# Mutating a minibinder against a Streptomyces STAS domain protein

The surface we are looking at belongs to a STAS domain-containing protein from Streptomyces. It is mostly helical, with aliphatic and aromatic side chains interspersed with arginines. An 81-residue minibinder covered it, chiefly with its first two helices and the loop between them.

Here is the target: MVLSRVHAGEGRFGQSEGKRVDVPLDEEAHCAAPSLGGARLEVRPLSERPGVYAKGEIGVSTRPMWQEALGQLSRRSESCLYVEMSQLTFIDVAGVTDLVMTARSLSGHRLLVLDQPPFQVPRILDLFWPGLGGIEVAA

And here is the starting binder: SQEEEIAELKRKFRAKVHLLRAINAPDEEIADLMQKLFNLIDLLEKYAGKNDKKFQKAKKKFQKTFKKFEKLVEEAAAASQ

Structure prediction before any mutation:
């Protein structure tokens, strides 16, 4: 947790670490530091379509949550699965690779639809997996 | 040409990324190197034909980073045999 991780809204630059040791010990409600330092990711089920909604950033610190969400998504049986990404502000190469591996695990006639992805996604897909089937980008 | 050099670096990078199919998802260290190499491709494209000094610097860093990436990917692929 600790730092693991972060629960506060302060930062990284110009922060005084010494004063933090005087902060109350109740970590859930009182740790404001988390919102400051690290990337955050929220993944929730879509209500009207089979799929998930992703908000925030997908990078090193949030990748375990991303991989778990994709694993759960891949176990669904619908032929089209949706990943809504309009609130996703960043995704790294590893995160896009995780999407590709998920789409490949669906096989055959099934499709992973990436709805409104950040511009990094089509750029990474075009670089490494040009013409890849099983993934569709909807902007 | 510098554009041809970038195309060759991309080809080598893509080839190693495709080895990751045999080992599922990349671990954290490999993922970090992939991101660094991707960002260096952006720099190479930015400087190609515009700033030879910065292009050569980015290329040198790419090659060094790629050597480390290549080693780790090949070790991971061999371990999954």
């Amino acid at each position: 947790m600790v730092l693991s991780r972060v629960h506060a809204g302060e930062g990284r630059f110009g922060q005084s670490e010494g004063k933090r040791v005087d902060v109350p010990l109740d970590e859930e409600a009182h740790c404001a530091a988390p919102s400051l330092g690290g990337a955050r990711l929220e993944v929730r089920p879509l209500s009207e379509r089979p799929g998930v909604y992703a908000k925030g950033e997908i990078g090193v610190s949030t990748r375990p949550m991303w991989q778990e969400a994709l694993g759960q998504l891949s176990r669904r049986s619908e032929s089209c699965l949706y990943v809504e990404m309009s609130q996703l502000t960043f995704i790294d190469v590893a995160g896009v690779t995780d999407l590709v591996m998920t789409a490949r695990s669906l096989s055959g006639h099934r499709l992973l639809v990436l709805d409104q992805p950040p511009f990094q996604v089509p750029r990474i897909l075009d670089l490494f997996w040009p013409g890849l089937g099983g993934i569709e980008v909807a902007a | 040409s510098q554009e041809e050099e970038i195309a060759e670096l991309k080809r080598k990078f893509r080839a190693k990324v495709h080895l990751l199919r045999a080992i599922n998802a990349p671990d954290e260290e490999i993922a970090d190197l992939m991101q660094k190499l991707f960002n260096l491709i952006d720099l190479l494209e930015k400087y190609a034909g515009k700033n030879d000094k910065k292009f050569q610097k980015a290329k040198k860093k790419f090659q060094k980073t790629f050597k480390k990436f290549e080693k780790l990917v090949e070790e991971a692929a061999a371990a999954s045999q």

Every structure and binding outcome here was predicted by a model, and none was measured. Each variant was made from the baseline, meaning the best design so far, and all mutations are in the binder.

1. We begin in helix 2 with E28Q, where the glutamate lay against the target's Val60. The mutation was predicted to be neutral. Gln28 hydrogen-bonded to the target's Arg63 in a shifted pose, apparently trading one contact for another of similar worth.

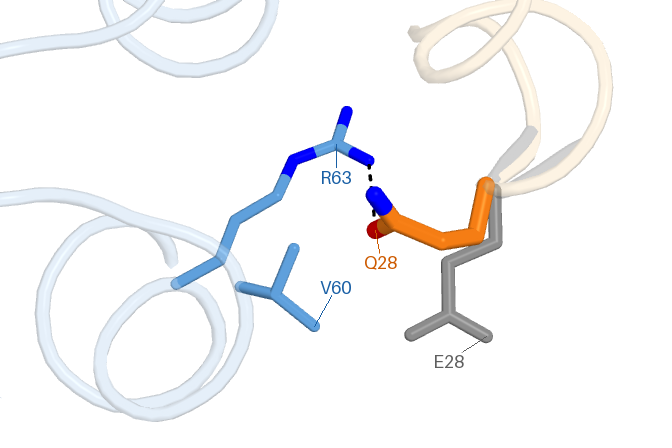
E28Q beside target Val60 and Arg63, with the old side chain gray, the new one orange and target residues blue. Only one of the repeated predictions is pictured each time, with dashes for its possible hydrogen bonds; the description keeps to bonds found in a majority of the models.

2. A31G removed a helix 2 methyl group that only grazed the target's Arg63 and Ala94. The variant ranked level with the baseline. Gly31 made no lasting contact and the pose moved, so the methyl probably contributed little.

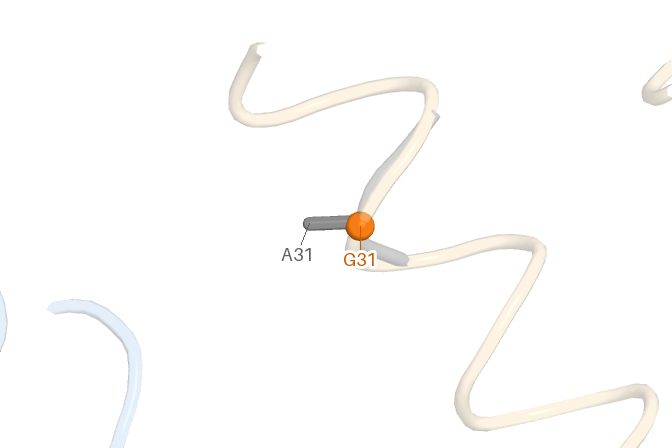
A31G, with no target residue near enough to draw.

3. Q35K replaced a helix 2 glutamine that rested on the target's Asp92 and hydrogen-bonded to the backbone of Val93. It scored far below the baseline. The binder could no longer be placed reliably. One possible reason is that lysine lacks a side-chain oxygen to accept that hydrogen bond, however attractive its charge looks beside an aspartate.

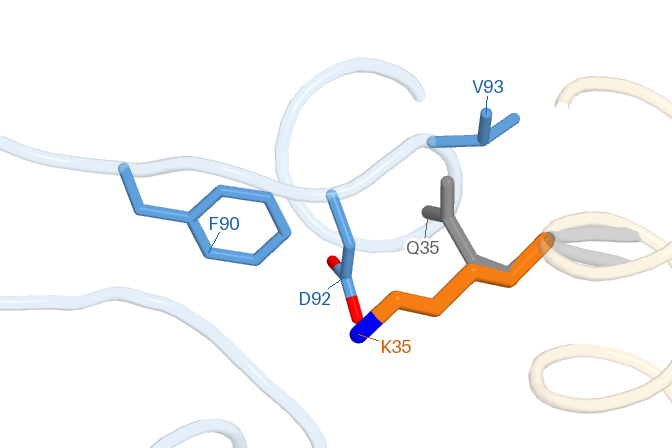
Q35K overlaid on the baseline's pose, with target Phe90, Asp92 and Val93.

4. A turn further along, F38L changed a ring nestled among the target's Val93, Arg123, Ile124 and Leu127. The modelled interaction got much weaker, leaving no trustworthy pose to inspect. Leucine is hydrophobic too, but presumably too small to span those residues.

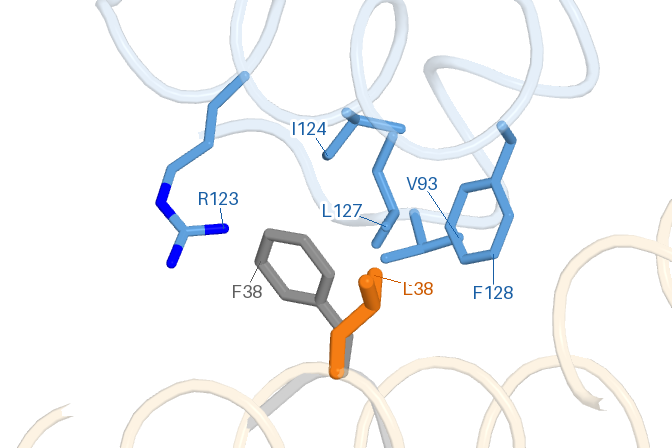
F38L overlaid on the baseline's pose, with target Val93, Arg123, Ile124, Leu127 and Phe128.

5. D32I altered a helix 2 aspartate that had no consistent partner on the target. This variant ranked far higher and became the baseline. The pose shifted, with Ile32 against the target's Val60 and the binder's Met34 reaching target Ala94. Covering a nonpolar valine with a nonpolar side chain likely helped, as may shedding the charge.

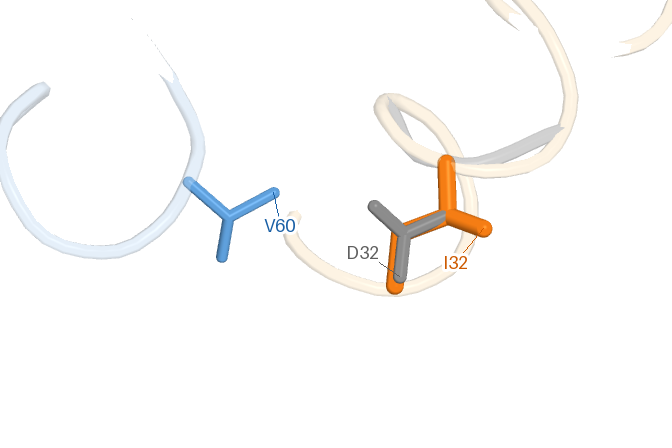
D32I beside target Val60.

6. Over in helix 3, K57Y replaced a lysine that leaned on the target's Leu25. The ranking hardly moved. Tyr57 touched the same leucine, suggesting that either a ring or lysine's carbon chain could serve there.

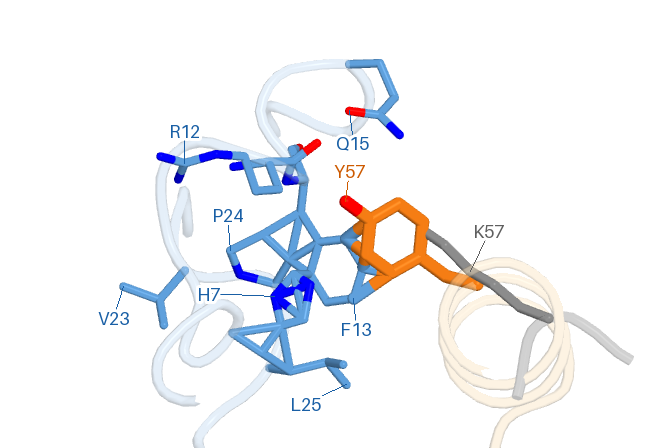
K57Y with nearby target residues, including Val23, Pro24 and Leu25.

7. K10M, R14K and E28K came together. In helix 1, Lys10 touched the target's Leu127, while Arg14 hydrogen-bonded to that leucine's backbone and lay on target Phe128; Glu28 met target Val60. The combination was predicted to be deleterious and was dropped. Met10 touched both Leu127 and Phe128, Lys14 kept only Phe128, and Lys28 stayed on Val60, while the shifted pose separated binder Met34 from target Ala94. Losing arginine's hydrogen bond is a plausible cause, but no mutation here was tested alone.

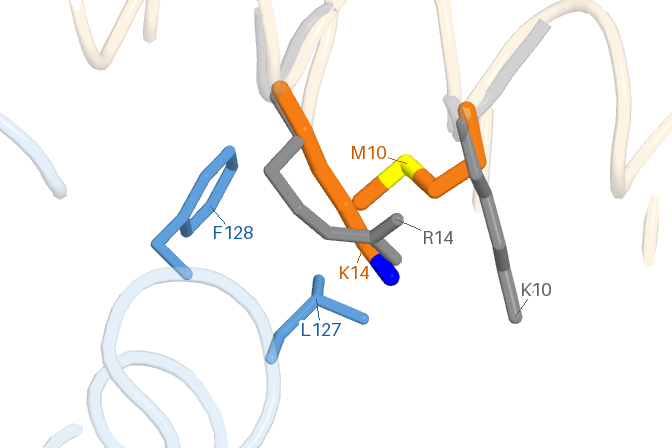
R14K and K10M beside target Leu127 and Phe128.

8. E28P put proline in place of the glutamate on the target's Val60. It scored on a par with the baseline. Pro28 kept that contact, and was probably tolerated because it sat at the start of helix 2, where proline disturbs a helix least.

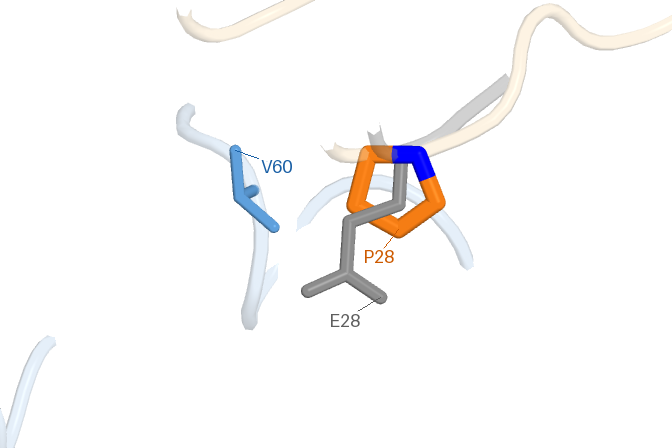
E28P beside target Val60.

9. With Q35E, an acid replaced the glutamine that engaged the target's Asp92 and Val93 backbone. The modelled interaction was essentially unchanged. Glu35 kept both contacts in a shifted pose, despite the like charge on Asp92. This fits the idea that a hydrogen-bond acceptor mattered more than complementary charge.

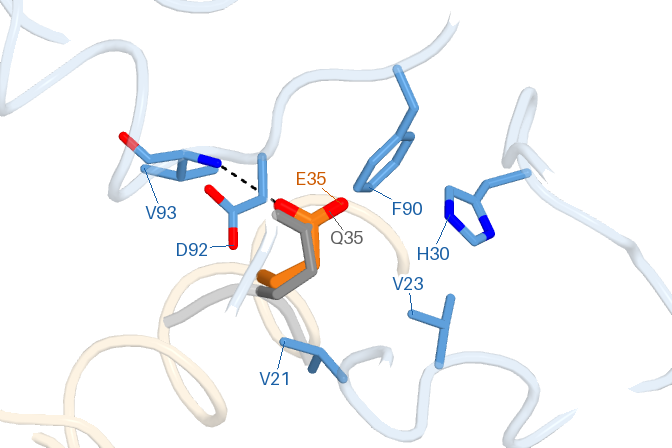
Q35E with nearby target residues, including Phe90, Asp92 and Val93.

10. R21V changed a helix 1 arginine that touched the target's Met101 and sat close to its Arg104. The modelled interaction got stronger, and the mutation was carried forward. Val21 still met Met101, now joined by binder Ala25, and binder Pro26 reached target Thr97. Relief of charge repulsion and a closer nonpolar fit are likely explanations.

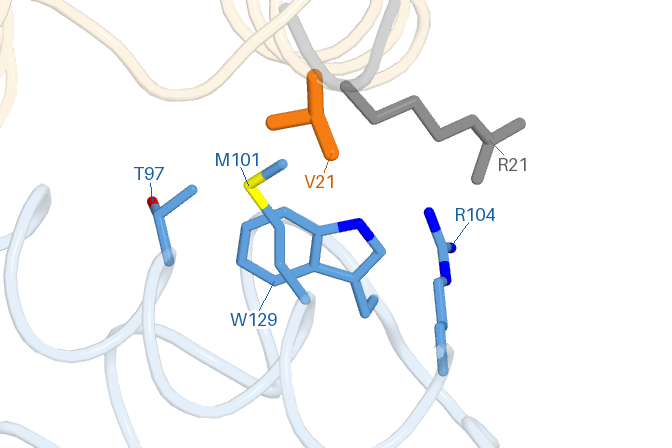
R21V among target Thr97, Met101, Arg104 and Trp129.

11. M34W exchanged a helix 2 methionine resting on the target's Val93 for tryptophan. The variant ranked far lower. Trp34 touched more of the target, namely Val93, Ala94 and Thr97, but the pose shifted. Binder Ala25 left target Met101, and binder Pro26 lost both Thr97 and its backbone hydrogen bond to target Arg63. The bulky ring may have levered the loop away.

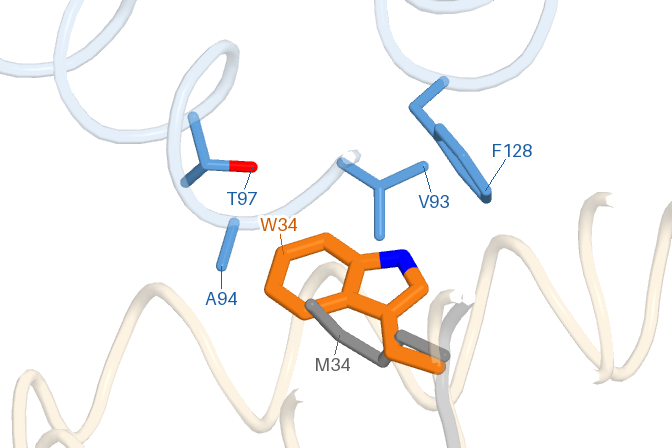
M34W among target Val93, Ala94, Thr97 and Phe128.

12. Next came P26I, E28P and D42L together. The loop's Pro26 touched target Thr97 and hydrogen-bonded through its backbone to target Arg63; in helix 2, Glu28 lay on target Val60 and Asp42 formed a salt bridge with target Arg123. The set was predicted to be beneficial and became the baseline. Ile26 kept proline's contacts and added packing against Arg63, Pro28 stayed on Val60, and Leu42 merely brushed target Phe119 and Arg123. As the pose shifted, binder His18 gained a hydrogen bond to target Trp129, while binder Ala25 left target Met101. E28P alone had been neutral earlier, but the credit cannot be assigned to any one mutation.

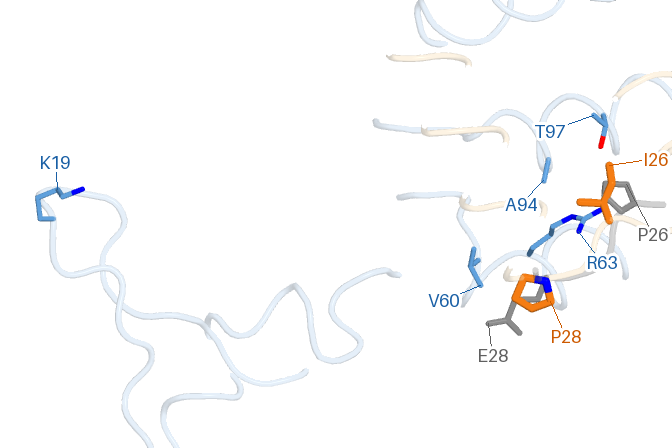
P26I and E28P with nearby target residues, including Val60, Arg63 and Thr97.

13. I26Q made a polar residue of the loop isoleucine that contacted the target's Arg63 and Thr97. It ranked about the same, so isoleucine stayed. Gln26 gave up those contacts for a hydrogen bond to target Gln67, which suggests the loop had more than one workable arrangement.

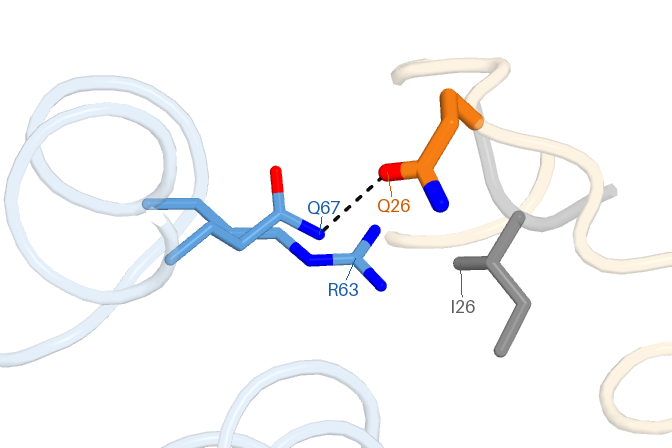
I26Q beside target Arg63 and Gln67.

14. I41K introduced a charge in helix 2, where isoleucine had no persistent target contact. The predicted effect was neutral. Lys41 reached the target's Leu127, but binder Glu45 lost its salt bridge to target Arg123, and the two changes perhaps cancelled.

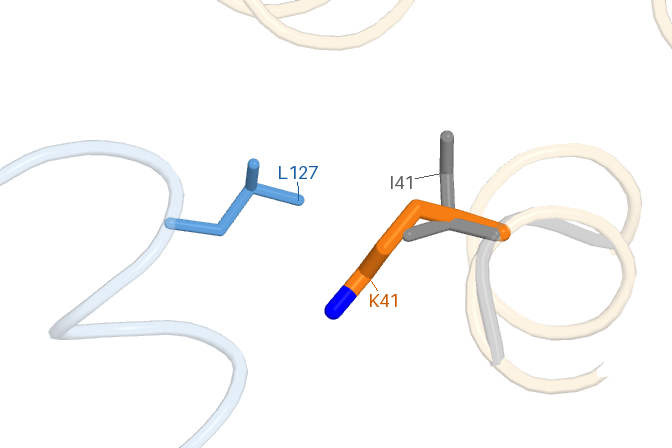
I41K beside target Leu127.

15. Back in helix 1, H18W replaced a histidine that hydrogen-bonded to the target's Phe128 backbone and to Trp129, against which it also rested. The variant scored neither clearly above nor below the baseline. Trp18 preserved the backbone bond and the packing, so the lost bond to Trp129 was apparently dispensable or offset by the larger ring.

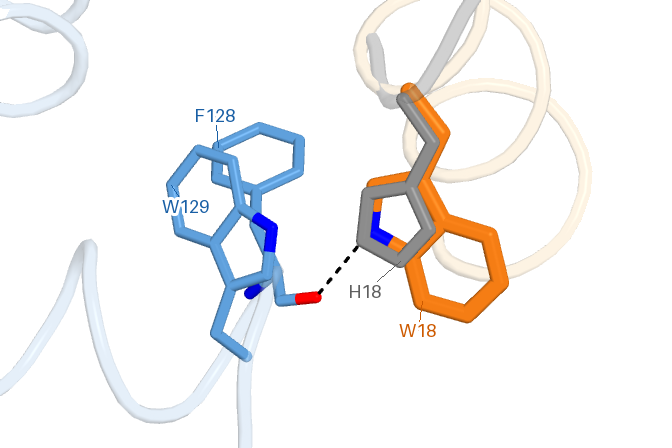
H18W beside target Phe128 and Trp129.

16. L42I reshaped a side chain that only skimmed the target's Phe119 and Arg123. The modelled interaction held steady. Ile42 just grazed Arg123, and with so little contact, branching probably mattered little.

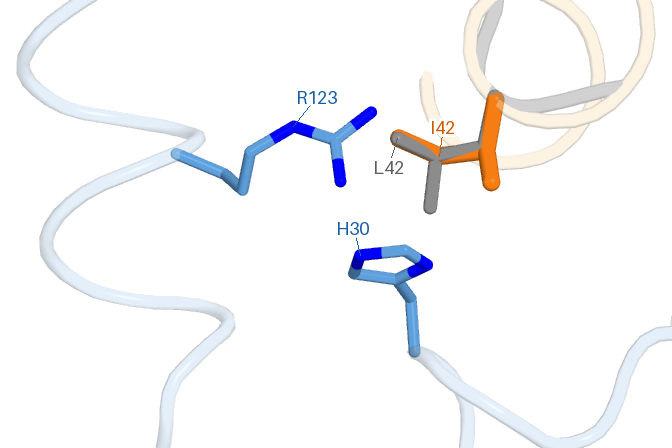
L42I near target His30 and Arg123.

17. Q35N shortened the glutamine, which by now touched the target's Phe90 as well as Asp92 and the Val93 backbone. It was predicted to be neutral. In a shifted pose, Asn35 lost Phe90 but kept Asp92 and the hydrogen bond, and binder Phe38 gained target Gln120. Again, an accepting oxygen seemed sufficient.

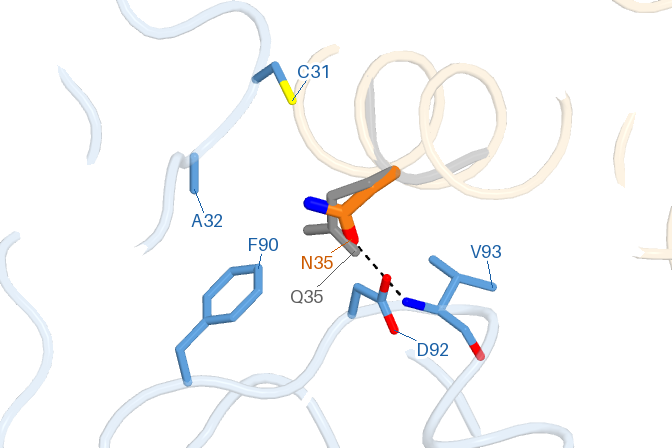
Q35N with nearby target residues, including Phe90, Asp92 and Val93.

The best design overall was variant 12, carrying R21V, P26I, E28P, D32I and D42L. It ranked far higher than the start, and its interface was predicted with confidence.

Here is its sequence: SQEEEIAELKRKFRAKVHLLVAINAIDPEIAILMQKLFNLILLLEKYAGKNDKKFQKAKKKFQKTFKKFEKLVEEAAAASQ

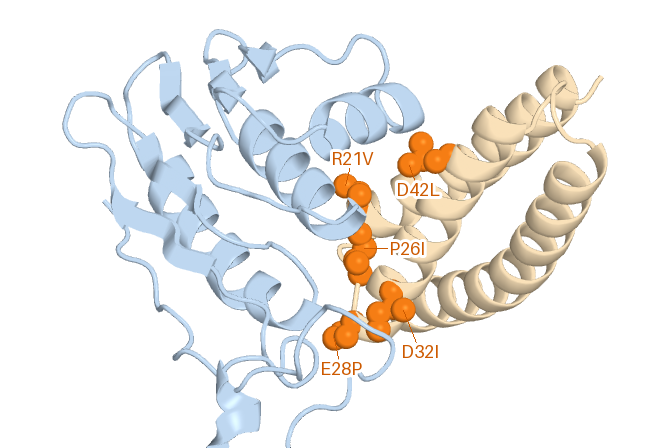
The whole final complex, with the target pale blue, the binder pale orange and side chains that differ from the start as orange spheres.

So what does this target want from a binder? The predictions favor a hydrophobic center, with binder Phe38 against target Val93, Arg123, Ile124 and Leu127, and a flexible methionine at binder position 34. At 35 they favor a side chain that can accept a hydrogen bond from the target's Val93 backbone: glutamine, glutamate and asparagine all served. The clearest single gains came from branched nonpolar residues, Ile32 facing target Val60 and Val21 facing target Met101.

In the final model, the binder's Lys10, Phe13, Arg14, Val17 and His18 covered the target's Leu127 to Trp129, with Arg14 and His18 bonding to its backbone, and binder Glu45 paired with target Arg123. Binder positions 18, 26, 28, 31, 41, 42 and 57 tolerated the single mutations tried. The predictions argue against leucine at 38, tryptophan at 34, lysine at 35, aspartate at 32, and arginine at 21 beside the target's Arg104.